Mutations in a helical minibinder against an SR1 endonuclease

The binder covers a mixed surface of an endonuclease from a candidate division SR1 bacterium. The site combines strands bearing hydrophobic and aromatic side chains, a helix with both acidic and nonpolar residues, several charged groups on loops and turns, and the end of the target chain. The binder has 63 residues and meets this surface with two helices.

Target sequence: MKETLPFIEYNTSNKDYARYNRKNPTPAELKLWKEVLNKDQLGYRFLRQKLLSGFIADFYCSKLLLVIEVDGEIHNEQKEYDEERSKVLNDLGIFVMRFSNEQVLNDIDGVREEIKKQIFERSFVLGFR

Starting binder sequence: SKARERRIEDEIDAKIVIAAGILLELYRLRAEEGADQGEIARLERESDRVMAEIRALRERLLQ

Modelled complex:
């Protein structure tokens, strides 16, 4: 008897992709990570290149159900992939922030303030203080 | 404590990955002509169960 498993358990290439991306960040991703997100700098744990079934999030905070994406360069340009990703994230209640490489590289203080604002709003909506 | 919160968050993360996989499969099955409605219903029930587990774990984070 063959067991039918969820897609993510069957597709090991996504694990390799996430591992590779964690080792090969873009300059903007590295800057955002080091200057704003790592080591719980904003009071919440973020993970890099979080594998969420058939897609990968640049930065993810489980407690806040918050994804932060930079330029979307790791996103597949296929319409079907984008629709599936959006549907899944919406059903999970995950909020997505997006920043351009230019914003991160040239206005990191502005990016930090926007993330802090969103963290406050998410914590309020989700009942944390 | 921080250690307690980390353990709960890790458990939530694991279940979110499971739920994401189920939801992705549901999306794809619902888009297929002639998809097995029994399999769709089964996955819907499993998704509901996992999502309920996630909600219960998140309630523990509020405490």
């Amino acid at each position: 008897m063959k067991e039918t498993l969820p897609f993510i358990e069957y597709n090991t290439s996504n694990k390799d992709y996430a591992r590779y991306n964690r080792k090969n960040p873009t300059p903007a991703e590295l800057k955002l990570w080091k200057e704003v997100l790592n080591k719980d700098q904003l009071g919440y744990r973020f993970l890099r290149q979080k594998l969420l079934s058939g897609f990968i999030a640049d930065f993810y905070c489980s407690k806040l159900l918050l994804v932060i994406e930079v330029d979307g360069e790791i996103h597949n340009e296929q319409k079907e992939y984008d629709e599936e990703r959006s549907k899944v994230l919406n059903d999970l209640g995950i909020f997505v922030m997006r920043f351009s490489n230019e914003q991160v590289l040239n206005d990191i203080d502005g990016v930090r303030e926007e993330i802090k604002k969103q963290i406050f709003e998410r914590s309020f909506v989700l009942g944390f203080r | 404590s921080k250690a307690r919160e980390r353990r709960i968050e890790d458990e939530i993360d694991a279940k979110i990955v499971i739920a994401a996989g189920i939801l992705l499969e549901l999306y794809r099955l619902r888009a297929e002509e002639g998809a097995d409605q029994g399999e769709i219903a089964r996955l819907e029930r499993e998704s509901d169960r996992v999502m309920a587990e996630i909600r219960a774990l998140r309630e523990r984070l509020l405490q």

Nothing here has been measured: the structures are computed, and every statement about binding is inferred from them. Each design is made from the best design so far and compared with it. Mutations always refer to the binder.

Design 1. L23Q is predicted to weaken binding. Leu23, on the binder's first helix, rests against Val88, Asp91 and Leu92 of a target helix. Glutamine keeps the first two contacts but loses Leu92, and its polar amide is probably a poor partner for this largely nonpolar patch. Leucine is retained.

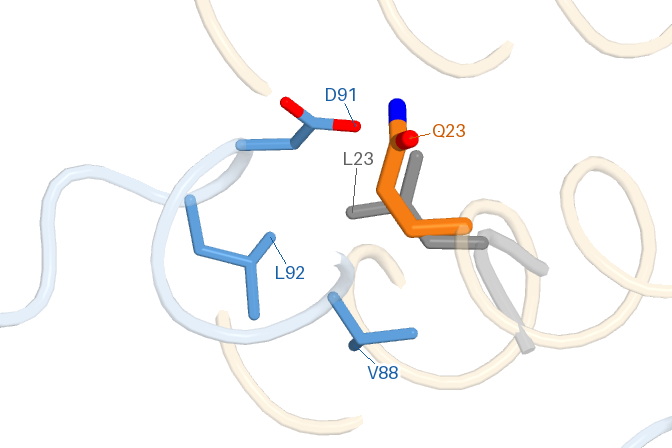
L23Q beside target Val88, Asp91 and Leu92, with the old side chain in gray, the new one in orange and target residues in blue. In every panel, a dashed line is a polar contact in that particular model; the text goes by what most predictions agree on, which may be fewer bonds.

Design 2. Together, E5R and D10S give a large predicted loss. Both remove salt bridges from the first helix: Glu5 pairs with target Lys63, and Asp10 with target Arg45. Arg5 instead sets a positive charge near the lysine, while Ser10 makes no lasting contact. Binder Arg6 also loses its hold on target Asp40 and Arg45, and new contacts from binder Tyr27 to target Val88 and Asp91 do not compensate. Poorer charge matching is a likely cause, though the two mutations cannot be separated. Neither is kept.

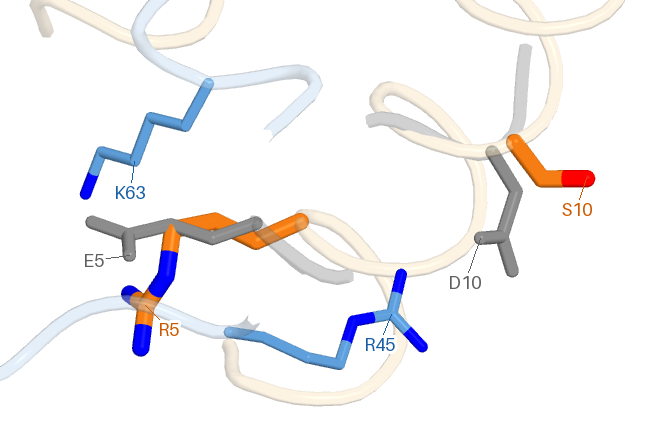
E5R and D10S, shown with target Arg45 and Lys63.

Design 3. E39G leaves predicted binding about the same. Position 39, on the second helix, has no stable contact with the target as either glutamate or glycine, which may explain the indifference. Binder Leu61 loses its contact with target Phe128 in this model, at no evident cost. The mutation is not adopted.

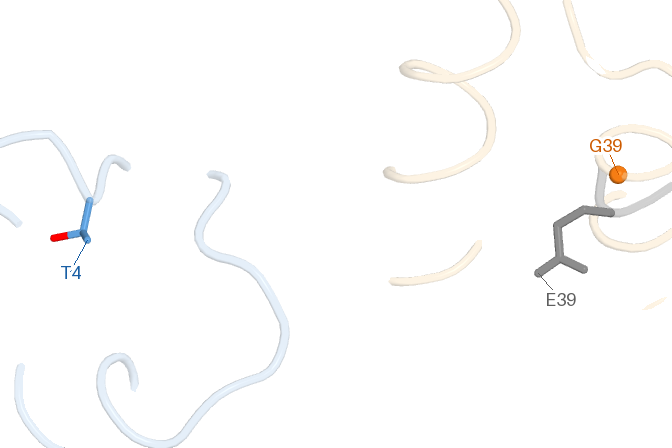
E39G, shown with target Thr4.

Design 4. With E39R and L62K, the binder is predicted to bind better. Arg39, like the glutamate before it, stays clear of the interface. At the end of the second helix, Leu62 lies against target Gly127 and Phe128. Lysine keeps the Phe128 contact and adds a hydrogen bond to the backbone of target Leu126, a combination suited to its long hydrocarbon stem and amino tip. That bond is a plausible source of the gain, but a contribution from Arg39 cannot be excluded. Both mutations are carried forward in the new best design so far.

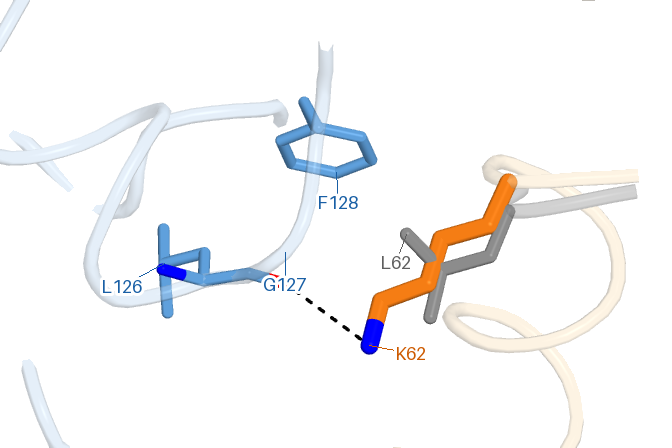
L62K, shown with target Leu126, Gly127 and Phe128.

Design 5. M51H results in a predicted loss. Met51 reaches from the second helix to target Leu92, whereas histidine only grazes Asp91 and Leu92. Binder Leu23 also loses contact with Asp91, although binder Glu9 gains one with target Ser62. A rigid, polar ring seems less able than flexible methionine to cover the leucine. Met51 stays.

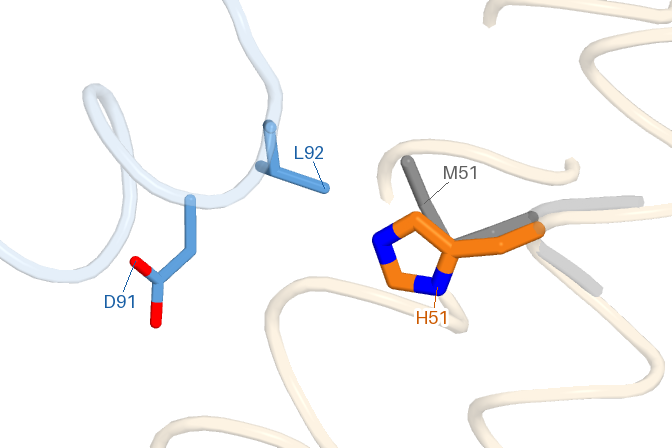
M51H, shown with target Asp91 and Leu92.

Design 6. A20N is predicted to weaken binding greatly. Ala20, on the first helix, sits just within reach of target Leu52, Ser53, Val88 and Leu92. With asparagine there, the binder cannot be placed reliably on the target, so its new contacts are unknown. A reasonable inference is that this tight, mostly nonpolar space cannot accept a larger polar group. Alanine is retained.

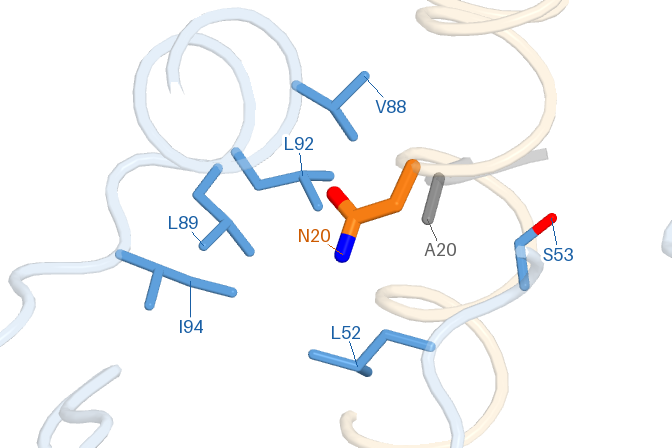
A20N, with the variant laid onto the earlier design's pose among target Leu52, Ser53, Val88, Leu89, Leu92 and Ile94.

Design 7. L23F makes no appreciable difference to predicted binding. Phenylalanine touches the same target residues as leucine, Val88, Asp91 and Leu92, and binder Ile16 gains a contact with Leu92. Unlike glutamine, the ring preserves coverage of the whole patch, which suggests that a larger hydrophobic group fits but adds little. Leu23 remains.

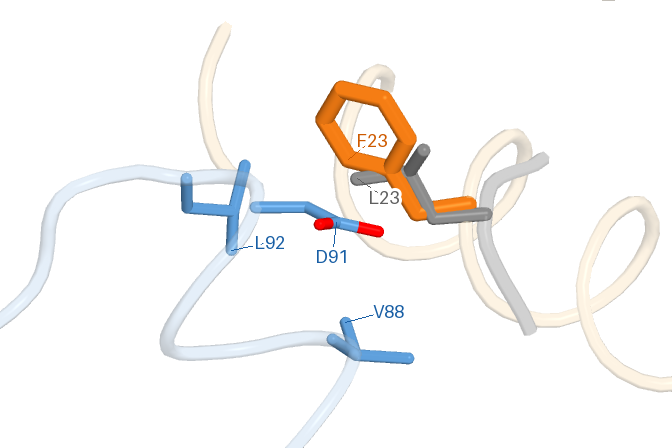
L23F, shown with target Val88, Asp91 and Leu92.

Design 8. The K62S design is predicted to bind worse. Serine still touches target Phe128, but the hydrogen bond to the Leu126 backbone disappears, presumably because the side chain is too short. This supports a role for the reach of Lys62, which is kept.

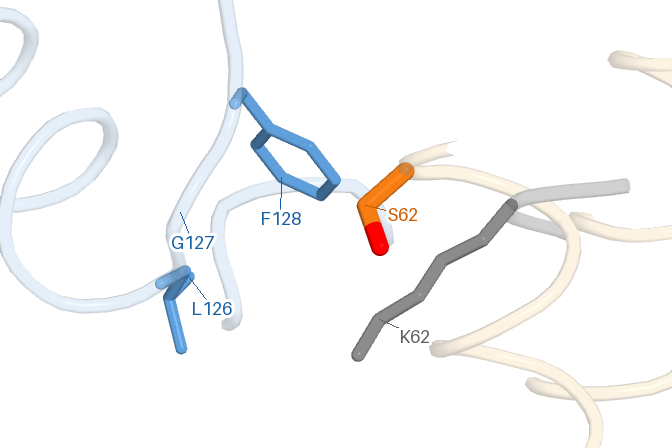
K62S, shown with target Leu126, Gly127 and Phe128.

Design 9. A large predicted loss follows L23A. Of leucine's three target partners, alanine retains only Val88, and a new contact between binder Arg58 and target Leu126 does not make up the difference. Taken with the glutamine and phenylalanine results, this suggests that position 23 needs bulk as well as nonpolar character. The mutation is discarded.

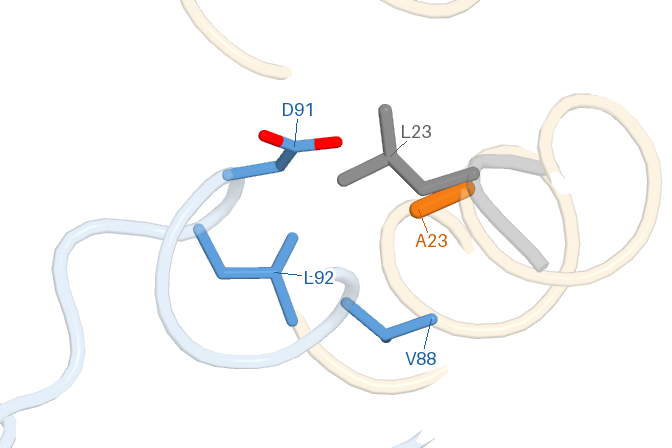
L23A, shown with target Val88, Asp91 and Leu92.

Design 10. D13H is predicted to bind much worse. Asp13, on the first helix, lies against target Lys50 and Tyr60 and forms hydrogen bonds with Tyr60 and Ser62. Histidine preserves the packing but trades both bonds for one to the backbone of target Leu51. A compact carboxylate appears better shaped to engage the two residues at once, and its charge may also suit the basic surroundings. Asp13 stays.

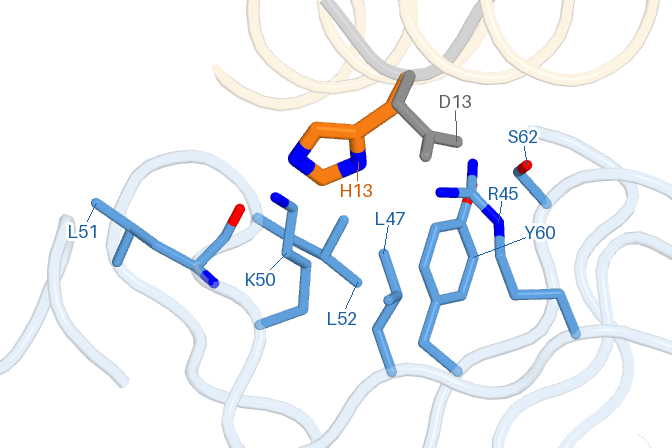
D13H, shown with target Arg45, Leu47, Lys50, Leu51, Leu52, Tyr60 and Ser62.

Design 11. The pair R28A and L61M is predicted to weaken binding. Arg28, late in the first helix, packs and forms a salt bridge with target Glu84, which alanine scarcely reaches. On the second helix, Leu61 contacts target Lys63 and Phe128, whereas methionine keeps only Phe128. Either loss could account for the result, and neither mutation is kept.

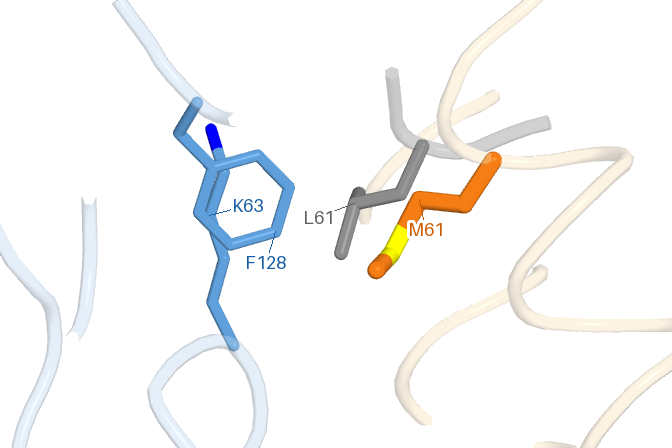
L61M, shown with target Lys63 and Phe128.

Design 12. Combining L23N and L24I produces a large predicted loss. Asn23 touches only target Val88, giving up Asp91 and Leu92. Ile24 keeps leucine's contacts with target Phe55 and Val88 but loses Glu84. The short, polar asparagine fits the pattern of earlier losses at position 23, although the share due to isoleucine is unknown. Both leucines are retained.

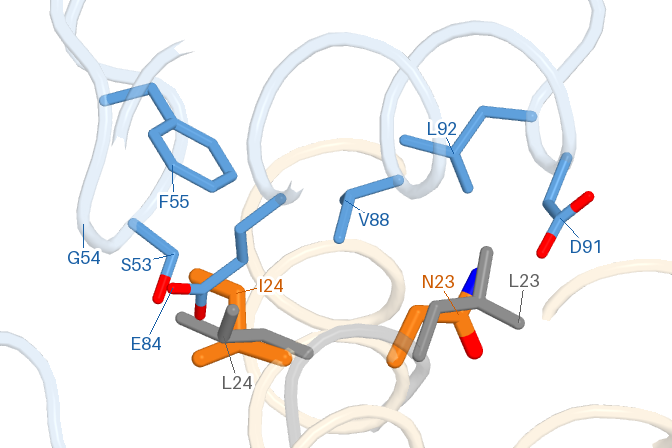
L23N and L24I, shown with target Ser53, Gly54, Phe55, Glu84, Val88, Asp91 and Leu92.

Design 13. For L61K, predicted binding is much worse. Leucine spans target Lys63 and Phe128. Lysine leaves the aromatic ring and stays against Lys63, bringing two positive charges together. Because the Phe128 contact also vanishes in design 3 without penalty, repulsion may be the more important factor. Leu61 stays.

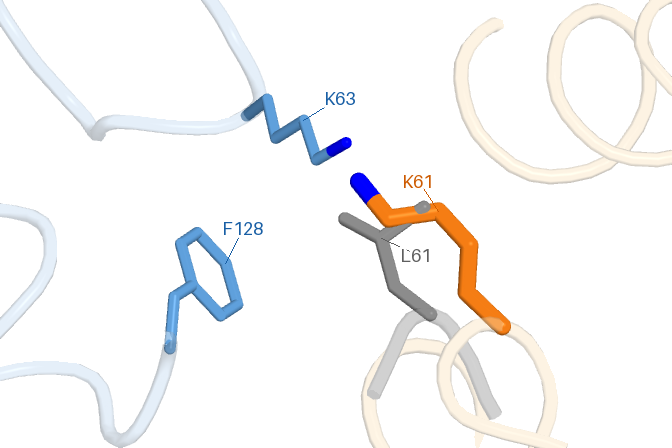
L61K, shown with target Lys63 and Phe128.

Design 14. E9K with R28K is predicted to weaken binding sharply. Glu9, on the first helix, forms a salt bridge with target Arg45, while Lys9 merely brushes target Ser62 and Lys63. The bridge from binder Asp10 to Arg45 is lost too. Lys28, despite its positive charge, fails to maintain arginine's pairing with target Glu84. Charge pairs thus break at both ends of the helix, and the loss cannot be assigned to one mutation. Neither is adopted.

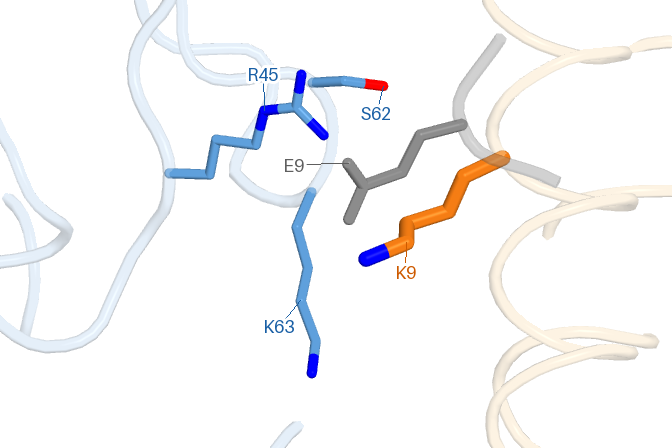
E9K, shown with target Arg45, Ser62 and Lys63.

Design 15. R6Y is predicted to strengthen binding. Arg6, early in the first helix, forms a salt bridge with target Asp40 but also lies against the positively charged target Arg45. Tyrosine hydrogen-bonds to Asp40 and still packs with Arg45, and binder Glu9 gains a contact with target Ser62. The neutral ring probably relieves repulsion while keeping both partners engaged. Tyr6 is carried forward, making this the best design so far.

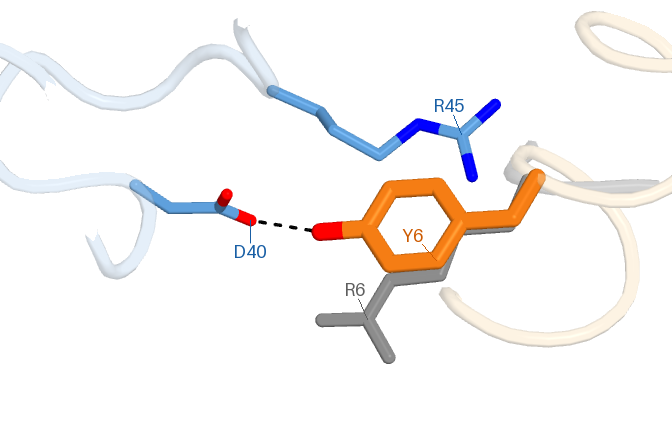
R6Y, shown with target Asp40 and Arg45.

Design 16. Predicted binding is essentially unchanged by I16M. Ile16, on the first helix, makes only marginal contact with target Leu52, Tyr60, Leu65 and Leu92. Methionine settles against target Leu92 and Ile94, but binder Asp13 loses its packing with Tyr60, so the changes may offset each other. Isoleucine is retained.

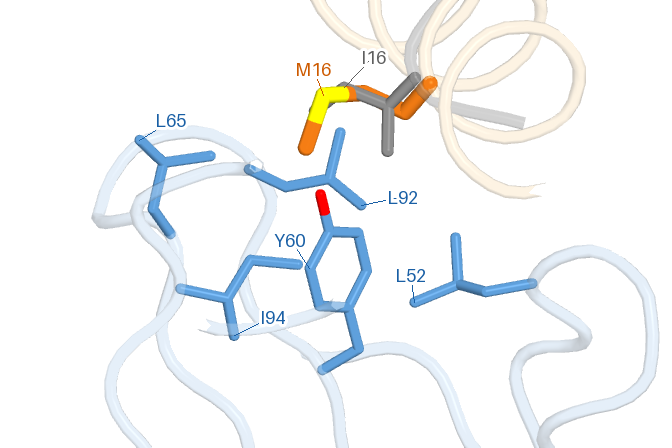
I16M, shown with target Leu52, Tyr60, Leu65, Leu92 and Ile94.

The best design overall is design 15, which carries R6Y, E39R and L62K. It is predicted to bind much better than the starting binder, and its interface is modelled with confidence.

Final binder sequence: SKAREYRIEDEIDAKIVIAAGILLELYRLRAEEGADQGRIARLERESDRVMAEIRALRERLKQ

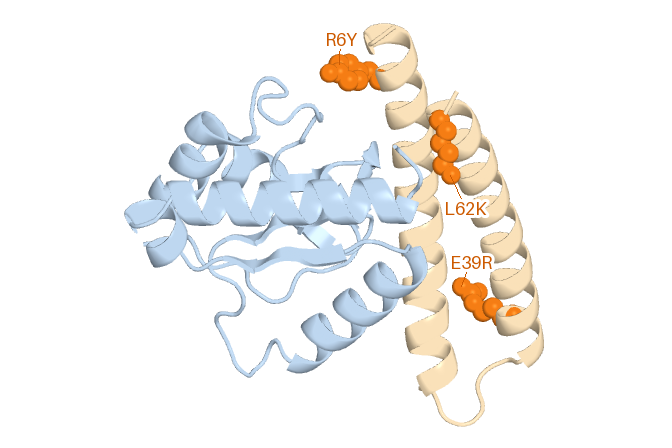
The final complex, with the target in pale blue, the binder in pale orange and side chains that differ from the start as orange spheres.

Against this target, the predictions favor a first helix that is acidic toward the basic patch and nonpolar in the middle. Binder Glu5 pairs with target Lys63, and Glu9 and Asp10 with target Arg45, although these acids are tested only in double mutants. Position 13 favors aspartate for its hydrogen bonds to target Tyr60 and Ser62, and position 6 favors tyrosine over arginine beside target Asp40 and Arg45. Around target Val88 and Leu92, the preferred binder residues are a small alanine at 20, leucine or phenylalanine at 23, and methionine at 51. Leu24 against target Phe55 and Arg28 against target Glu84 extend the interface, though neither is changed alone.

On the second helix, the predictions favor a nonpolar Leu61 and a long Lys62 that reaches the target's Leu126 backbone. Binder Arg58, never mutated, bonds to the backbone of target Ser62 and Lys63. The changes to avoid are added positive charge near target Arg45 or Lys63, a larger polar residue at binder position 20, and small or polar replacements in the hydrophobic center.